# Reading a Binder Interface on Resolvase: Predict, Then Check

The target is Resolvase, shown here as a sequence that may be only one domain of the protein.

Target sequence: MKINIKPLSINDAFLGRRFKSNKYKMYEFELWYKLPDLKIPKGIKLELKINVGFSSKGSDLDNICKPFQDVISKKYKFNDNQIYRLVMNKEIVKKGSEFIYFELSEY

The starting design is a 78-residue minibinder.

Starting design: QVLVSFEEFKRLMERLAERDPELFDRLAEQILRQMESGNLGADPDAPVPPDEVRIVRPDDGGEMWFVMSEAVYEALRQ

Structure prediction before any mutation:
């Protein structure tokens, strides 16, 4: 599933380690709105595949993982500890065409 | 009352974050709480308290709207 959204770096997500930044709040708001409804079976092992389109070559792929996982685990009501395989890929796109593509499947 | 699309509401909130952080925090908390609870209104004509923004998803499968008073809308547009 492809979501047209600017990826959020963990470095921008929190103020002083405890407070969500305004960037995080806007990210959560937009991602929650754009995410489709899914039902995730309870108690299964999960594989999460993520392909990320950044508009800057300097963007670090792994920094976007935690904010993204936090939102989808909350929305789909699964626990991050159910993720047994994580696959991430980076590509560069034009400014304004940033995206997160993801797949959730049974591991 | 004013009905605002997601894309317009997003733009208004992005500008608000720098201009009036306290109002941004209050409205963002309202919106995120509604999203997390899943208790969304179905009637875009239902009254909204004068200082709140409500998310409405019509029963007919229509687009989600952000519904607010004229006063809140004008505050967002500044």
């Amino acid at each position: 599933m492809k979501i047209n959204i600017k990826p959020l770096s963990i470095n921008d997500a929190f103020l002083g380690r405890r407070f969500k930044s305004n960037k995080y709040k806007m990210y959560e708001f937009e991602l929650w709105y754009k995410l489709p409804d899914l039902k995730i079976p309870k108690g299964i092992k999960l594989e999460l595949k993520i392909n990320v389109g950044f508009s800057s070559k300097g963007s670090d792929l792994d920094n976007i993982c935690k904010p993204f996982q936090d939102v989808i685990s909350k929305k789909y009501k699964f626990n991050d500890n159910q993720i047994y395989r994580l696959v991430m890929n980076k590509e560069i796109v034009k400014k304004g065409s940033e995206f997160i593509y993801f797949e959730l499947s049974e591991y | 009352q004013v009905l605002v699309s997601f894309e317009e509401f997003k733009r208004l909130m992005e500008r608000l974050a720098e201009r009036d952080p306290e109002l941004f925090d209050r409205l963002a908390e309202q919106i995120l709480r509604q999203m997390e609870s899943g208790n969304l209104g179905a009637d875009p004509d239902a009254p909204v308290p004068p200082d709140e923004v409500r998310i409405v998803r019509p029963d007919d499968g229509g687009e989600m709207w952000f519904v607010m008073s004229e006063a809140v809308y004008e505050a967002l547009r500044q």

In its modelled pose, two binder helices cover a greasy, aromatic patch on the target: M26, F29, W32 and Y33. Binder F6, F9, M13, F24, I31, L32 and M35 supply most of the nonpolar contact, helped by M64 and F66 outside the helices. Charged target residues surround the patch, and the binder answers some of them: K10 pairs with target E30, D25 with target K25, and E36 with target K74.

Structures and effects alike are computed, with each effect read from a structure prediction model's view of the interface, and none is measured. The baseline is the best design so far, and it changes only when a variant is predicted to beat it.

## Variant 1: K10T/M35L

K10, on helix 1, lies against target E30 and forms a salt bridge with it, though target K34 is a like charge nearby. M35, on helix 2, rests against target F29 and W32. What does K10T/M35L do to binding?

Prediction: It weakens binding by a large margin, so the starting design remains the baseline. T10 now meets target M26 instead of E30, and L35 keeps W32 but loses F29. The lost charge pairing and the smaller contact at F29 may both contribute; the pair cannot separate them.

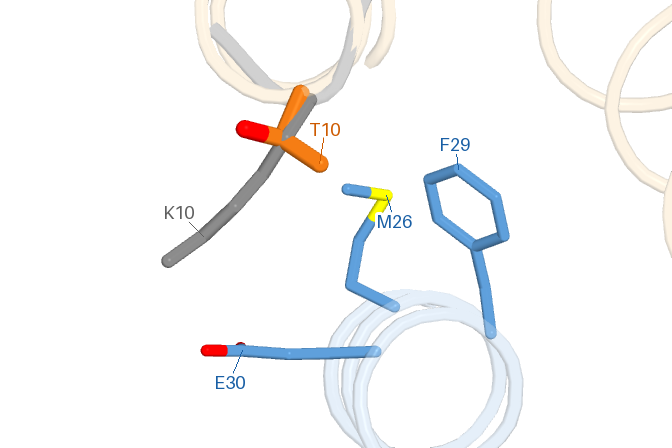
Close-up of K10T with target residues M26, F29 and E30; the old side chain is gray, the new one orange and the target's residues blue. The close-ups each come from a single predicted structure, whose polar contacts are dashed; a bond that most other predictions lack is treated as absent in the text.

## Variant 2: K10T/E14A

K10 again starts out paired with target E30. E14, one turn further along helix 1, only grazes target M26. Had the design carried K10T/E14A, would it have held onto the target more firmly?

Prediction: No, less firmly, and the baseline stays. T10 shifts to target M26, while A14 makes the same faint contact that E14 did. M13 gains target F29, but F9 and F66 both lose it. Losing the E30 salt bridge is a plausible cost, though E14A changes too.

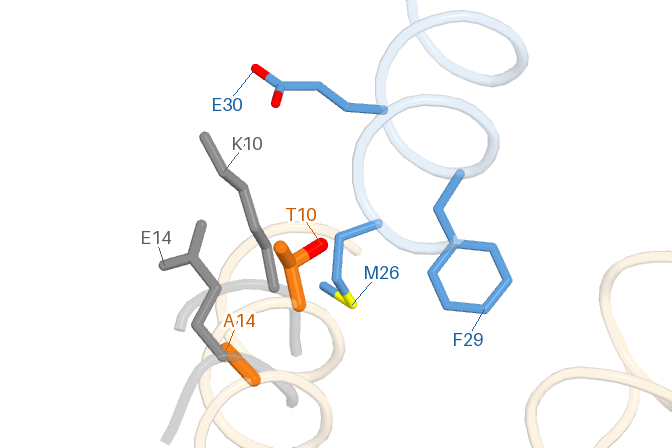
Close-up of K10T, from the K10T/E14A variant, with target residues M26, F29 and E30.

## Variant 3: A28Y

A28 sits on helix 2 and has only slight contact with target K25. Is the A28Y variant a stronger binder than the running best?

Prediction: Yes, stronger, and A28Y is carried forward into the baseline. Y28 lies against target K25 and hydrogen-bonds to target K20 and E28. A likely reason is that tyrosine is both large and polar, so it can fill space beside charged residues and still bond with them.

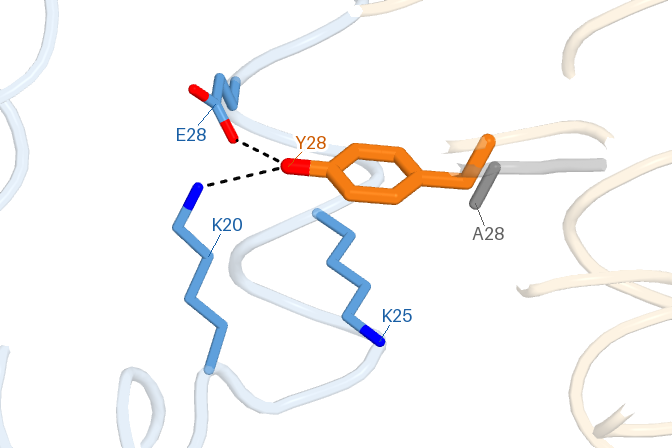
Close-up of A28Y with target residues K20, K25 and E28.

## Variant 4: S5P/Y28A

S5 is in a loop and has no steady contact with the target. Y28 holds the contacts with target K20, K25 and E28 just described. Were the binder to carry S5P/Y28A, how would it fare relative to the running best?

Prediction: Likely worse than the reference, which is kept. P5 still touches nothing on the target, and A28 returns to a faint brush with K25. The loss of the tyrosine's hydrogen bonds fits the drop, although a proline could also affect the binder's own loop.

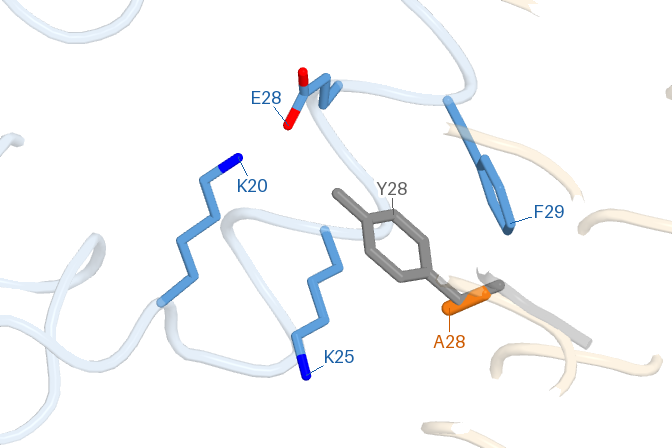
Close-up of Y28A, from the S5P/Y28A variant, with target residues K20, K25, E28 and F29.

## Variant 5: K10Y/P21Q

K10 still forms its salt bridge with target E30. P21, on helix 2, has no steady target contact. Judge the K10Y/P21Q variant: does binding to the target drop?

Prediction: No, it climbs, and both substitutions join the baseline. Y10 spreads across target M26, F29 and E30 and hydrogen-bonds to E30, while Q21 hydrogen-bonds to target N22. E14 loses its contact with M26. An aromatic ring plausibly suits the greasy M26 and F29, but this variant alone cannot divide the gain between the two positions.

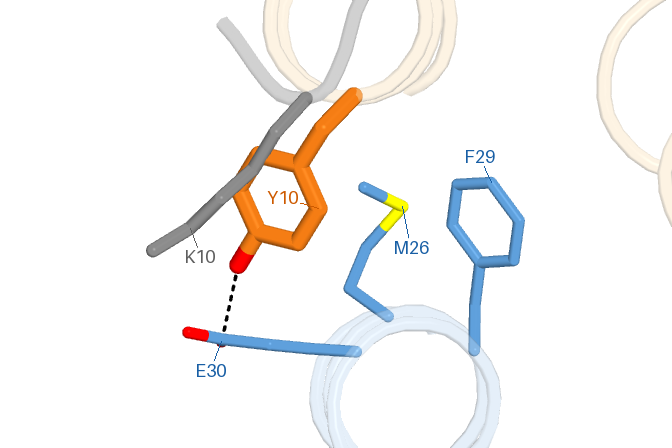
Close-up of K10Y, from the K10Y/P21Q variant, with target residues M26, F29 and E30.

## Variant 6: F6Y

F6, near the start of helix 1, rests against target F29, E30 and Y33. What does F6Y do to binding?

Prediction: Nothing notable; binding holds steady, and the baseline keeps F6. Y6 retains F29 and Y33 but gives up E30, while the backbone of A17 gains a hydrogen bond to target N22. The ring is preserved, which probably explains why so little changes.

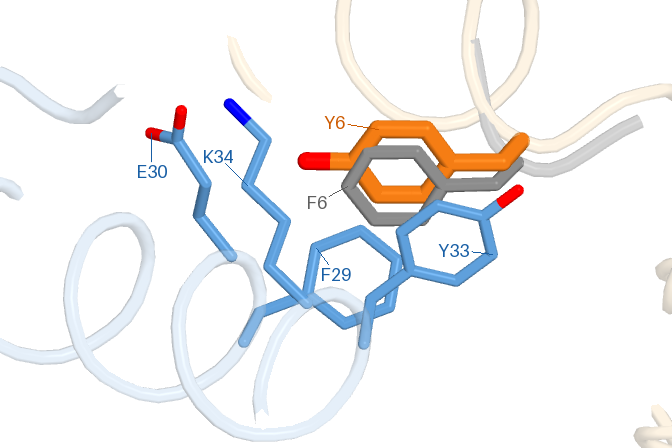
Close-up of F6Y with target residues F29, E30, Y33 and K34.

## Variant 7: Y28A/M35T

Y28 bonds with target K20 and E28 and covers K25. M35 lies against target F29 and W32. Had the design carried Y28A/M35T, would it have held on more firmly?

Prediction: No, less firmly, so the baseline is unchanged. A28 only skims K25, and T35 keeps W32 but not F29. L32 picks up target K25, E28 and F29, which evidently does not make up the difference. Both positions lose size and contact, and their shares cannot be told apart.

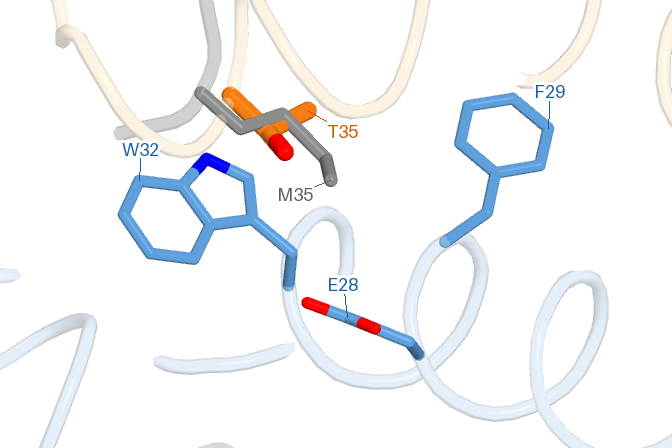
Close-up of M35T, from the Y28A/M35T variant, with target residues E28, F29 and W32.

## Variant 8: Y10T

Y10 covers target M26, F29 and E30 and hydrogen-bonds to E30. This substitution tests the position by itself. Is the Y10T variant a stronger binder than the running best?

Prediction: No, weaker, and Y10 stays. T10 reaches only target M26. E14 regains M26 and E36 touches W32, but neither appears to compensate. The smaller side chain, without an aromatic ring, likely leaves F29 less well covered.

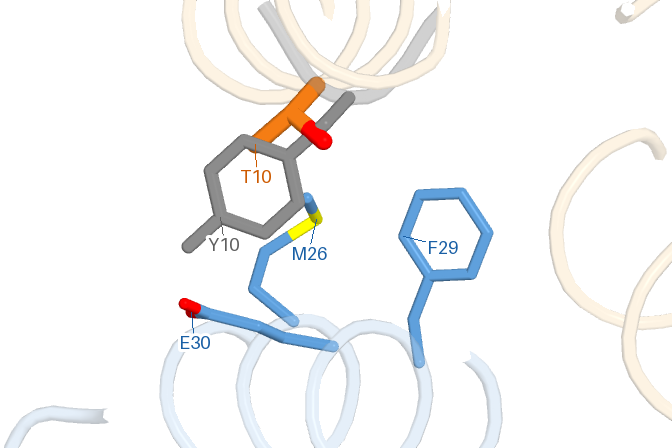
Close-up of Y10T with target residues M26, F29 and E30.

## Variant 9: F24Y

F24, on helix 2, nestles against target N22, K25 and M26. Were the binder to carry F24Y, how would it fare relative to the running best?

Prediction: Likely far worse than the reference, so F24 is retained. Y24 touches the same three target residues, so the contacts do not explain the result. The substitution adds a single polar hydroxyl, and perhaps this spot tolerates it poorly.

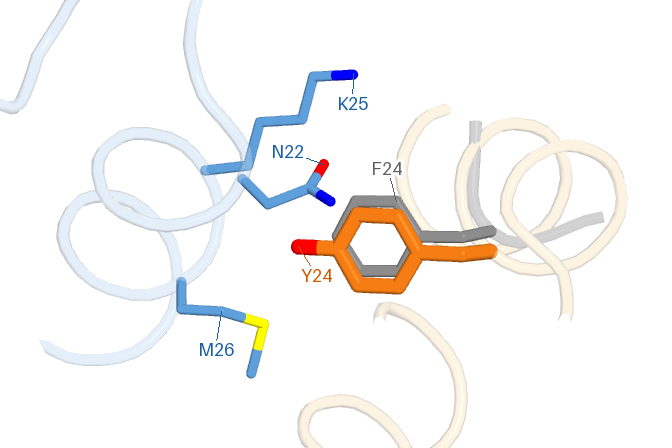
Close-up of F24Y with target residues N22, K25 and M26.

## Variant 10: L32I

In the current baseline, L32 on helix 2 makes only light contact with target K20 and E28. Judge the L32I variant: does binding to the target drop?

Prediction: No, it holds steady, and L32 remains in the baseline. I32 rests more firmly against E28 but no longer reaches K20. Leucine and isoleucine are similar in size and equally nonpolar, which likely makes them interchangeable here.

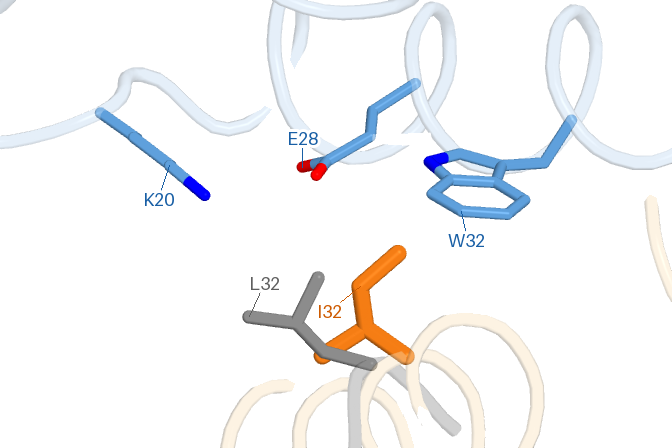
Close-up of L32I with target residues K20, E28 and W32.

## Variant 11: L40I

L40 sits in a loop and leans on target W32. What does L40I do to binding?

Prediction: Nothing notable; binding stays level, and L40 is kept. I40 has no steady contact with the target, so the touch on W32 seems to contribute little in this pose.

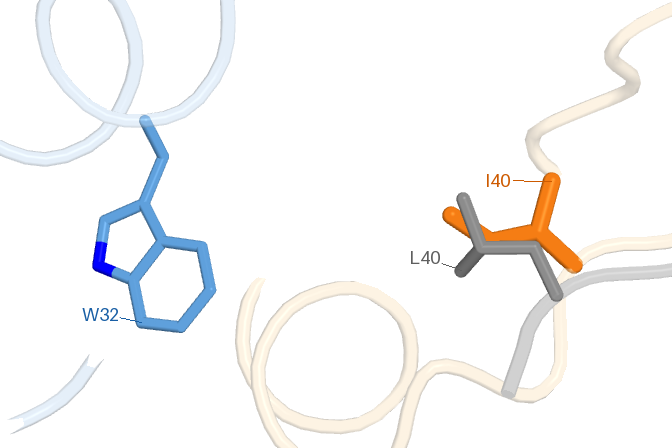
Close-up of L40I with target residue W32.

## Variant 12: Y10T/Y28A

Both tyrosines change at once: Y10, over target M26, F29 and E30, and Y28, beside target K20, K25 and E28. Had the design carried Y10T/Y28A, would it have held on more firmly?

Prediction: No, far less firmly, and the baseline keeps both tyrosines. T10 meets only M26, and A28 just grazes K25 and F29. E14 and L32 gain contacts, but R57 loses its salt bridge with target D37 and F66 lets go of F29. Removing two large side chains plausibly loosens the wider interface.

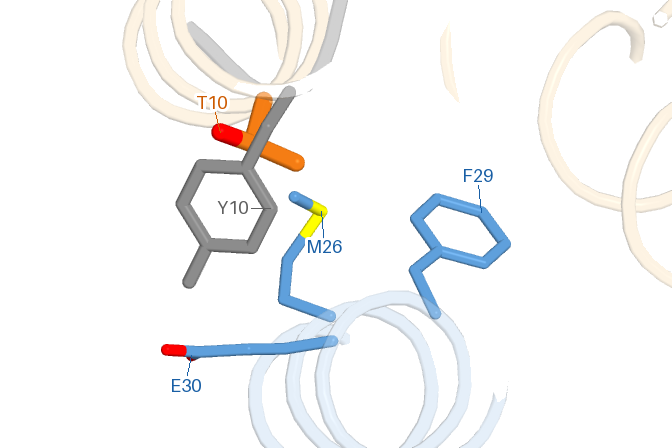
Close-up of Y10T, from the Y10T/Y28A variant, with target residues M26, F29 and E30.

## Variant 13: Y10R/D60G

Y10 keeps its place over target M26, F29 and E30. D60, in a loop, has no steady target contact. Is the Y10R/D60G variant a stronger binder than the running best?

Prediction: No, weaker, and neither substitution is kept. R10 stays against E30 but loses M26 and F29, while G60 still touches nothing. Arginine's positive charge suits E30, yet it probably replaces an aromatic ring poorly beside F29. D60G may also play a part.

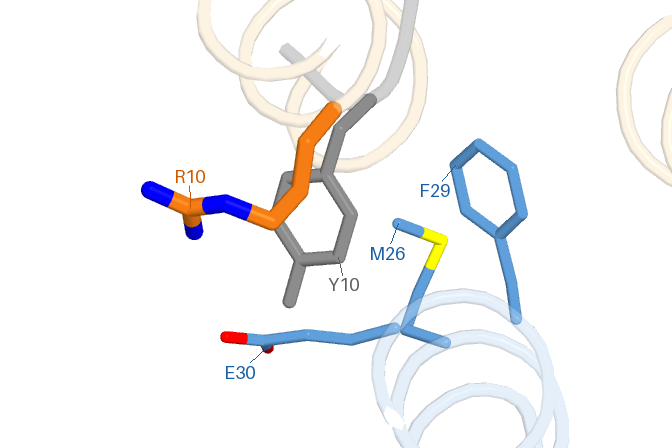
Close-up of Y10R, from the Y10R/D60G variant, with target residues M26, F29 and E30.

## Variant 14: F9Y

F9, on helix 1, rests against target F29. Were the binder to carry F9Y, how would it fare relative to the running best?

Prediction: Likely on par with the reference, which keeps F9. Y9 still sits against F29. The aromatic ring is retained, and the added hydroxyl seems to be tolerated here.

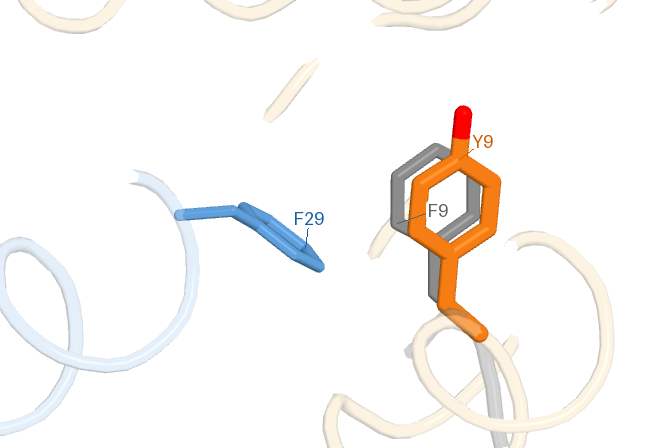
Close-up of F9Y with target residue F29.

## Variant 15: I31M/F66G

I31, on helix 2, and F66, on a strand, both lie against target F29. Judge the I31M/F66G variant: does binding to the target drop?

Prediction: Yes, it drops a long way, and the baseline stands. M31 still covers F29, but G66, with no side chain to offer, touches nothing. Losing the F66 ring is the likelier cause, though I31M is not tested separately.

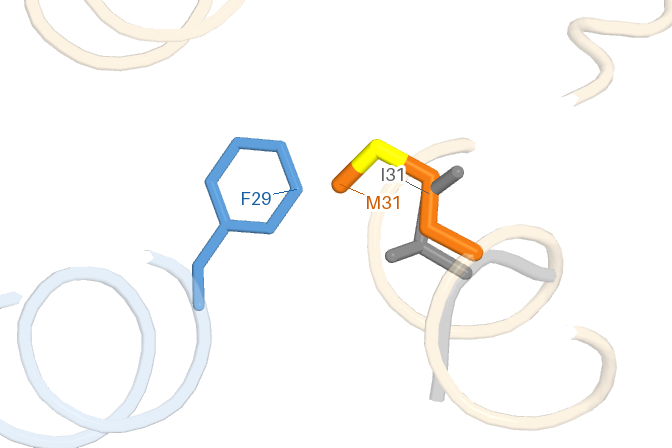
Close-up of I31M, from the I31M/F66G variant, with target residue F29.

## Variant 16: M13F/M35F

M13, on helix 1, rests against target M26, and M35, on helix 2, against target F29 and W32. What does M13F/M35F do to binding?

Prediction: It strengthens binding, and both phenylalanines enter the baseline. F13 adds target F29 to its contact with M26, and F35 adds Y33 to F29 and W32. E14 regains M26, and L32 now reaches E28 and W32. Aromatic side chains plausibly suit this aromatic patch, but the two substitutions share the credit.

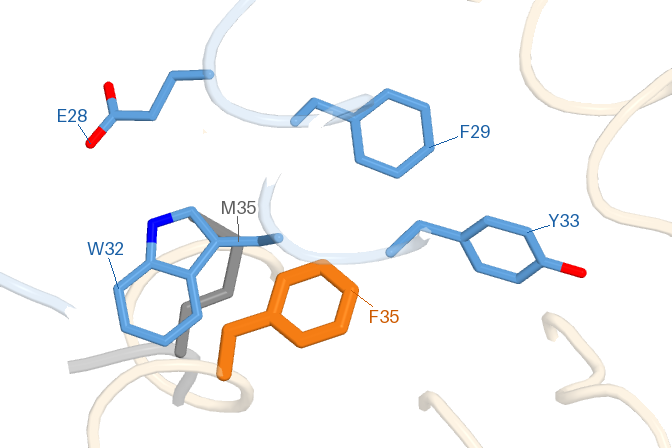
Close-up of M35F, from the M13F/M35F variant, with target residues E28, F29, W32 and Y33.

## Variant 17: Q21K/L32A

Q21 hydrogen-bonds to target N22, and L32 now rests against target E28 and W32. Had the design carried Q21K/L32A, would it have held on more firmly?

Prediction: No, less firmly, and the baseline is unchanged. K21 keeps the bond to N22 but sits near the like charge of target K25. A32 has no steady contact, and F35 and F66 both lose Y33. Either the repulsion or the lost leucine could be responsible.

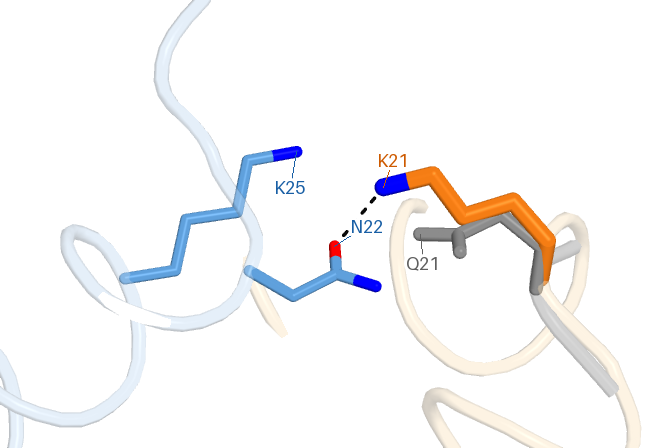
Close-up of Q21K, from the Q21K/L32A variant, with target residues N22 and K25.

## Variant 18: E36W/F66W

E36, on helix 2, forms a salt bridge with target K74 and touches W32, with target E28 a like charge nearby. F66 lies against target F29 and Y33. Is the E36W/F66W variant a stronger binder than the running best?

Prediction: No, weaker, so E36 and F66 stay. W36 still touches W32 and K74 but cannot form the salt bridge, and W66 loses Y33. Y10 gains a hydrogen bond to E30, while L32 loses W32 and F35 loses Y33. The missing charge pair is one plausible cost among several.

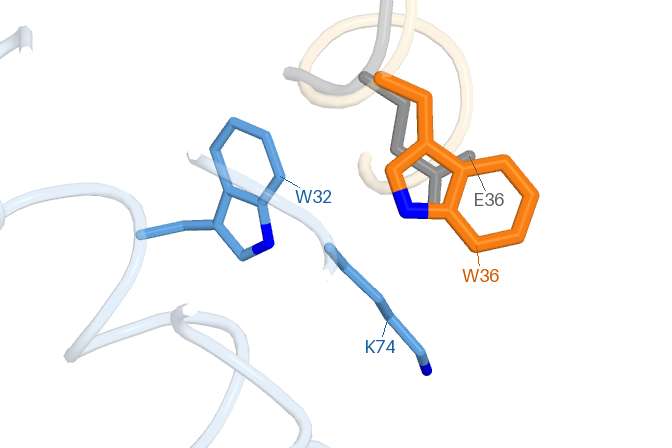
Close-up of E36W, from the E36W/F66W variant, with target residues W32 and K74.

## The best design and what the target wants

The best design is the baseline set by M13F/M35F. It differs from the start by K10Y, M13F, P21Q, A28Y and M35F, and is predicted to bind far better.

Final design: QVLVSFEEFYRLFERLAERDQELFDRLYEQILRQFESGNLGADPDAPVPPDEVRIVRPDDGGEMWFVMSEAVYEALRQ

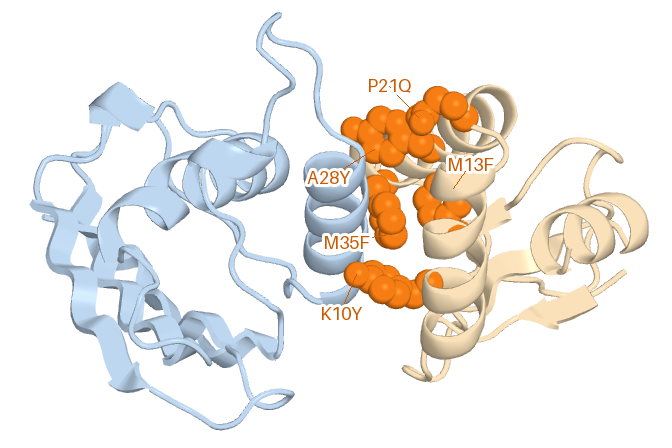
The whole final complex, with the target pale blue, the binder pale orange and the side chains that differ from the start shown as orange spheres.

The predictions favor a broad nonpolar, largely aromatic surface over target M26, F29, W32 and Y33. Position 10 favors tyrosine: threonine alone is predicted to be weaker, and arginine, tested alongside D60G, also falls short. Phenylalanine at 13 and 35 is favored as a pair, with the individual shares unknown. Positions 6 and 9 accept phenylalanine or tyrosine, but position 24 strongly favors phenylalanine, so a hydroxyl tolerated at one aromatic position should not be assumed safe at another.

Around the rim, polar groups matter. Y28 is favored for its contacts with target K20, K25 and E28, and its gain over alanine is seen in isolation. Q21 offers a hydrogen bond to N22 without adding positive charge near K25. E36 pairs with K74, while D25 and R57 pair with K25 and D37, though neither of those two is tested by substitution.

What to avoid is shrinking the side chains that cover the patch, or trading away a charge pair without replacing its contacts. F66 is best left alone on present evidence, although both of its replacements come with a second change. Position 32 takes leucine or isoleucine; alanine looks unfavorable, but it is tried only together with Q21K. Whether any of these designs truly binds remains for experiment to show.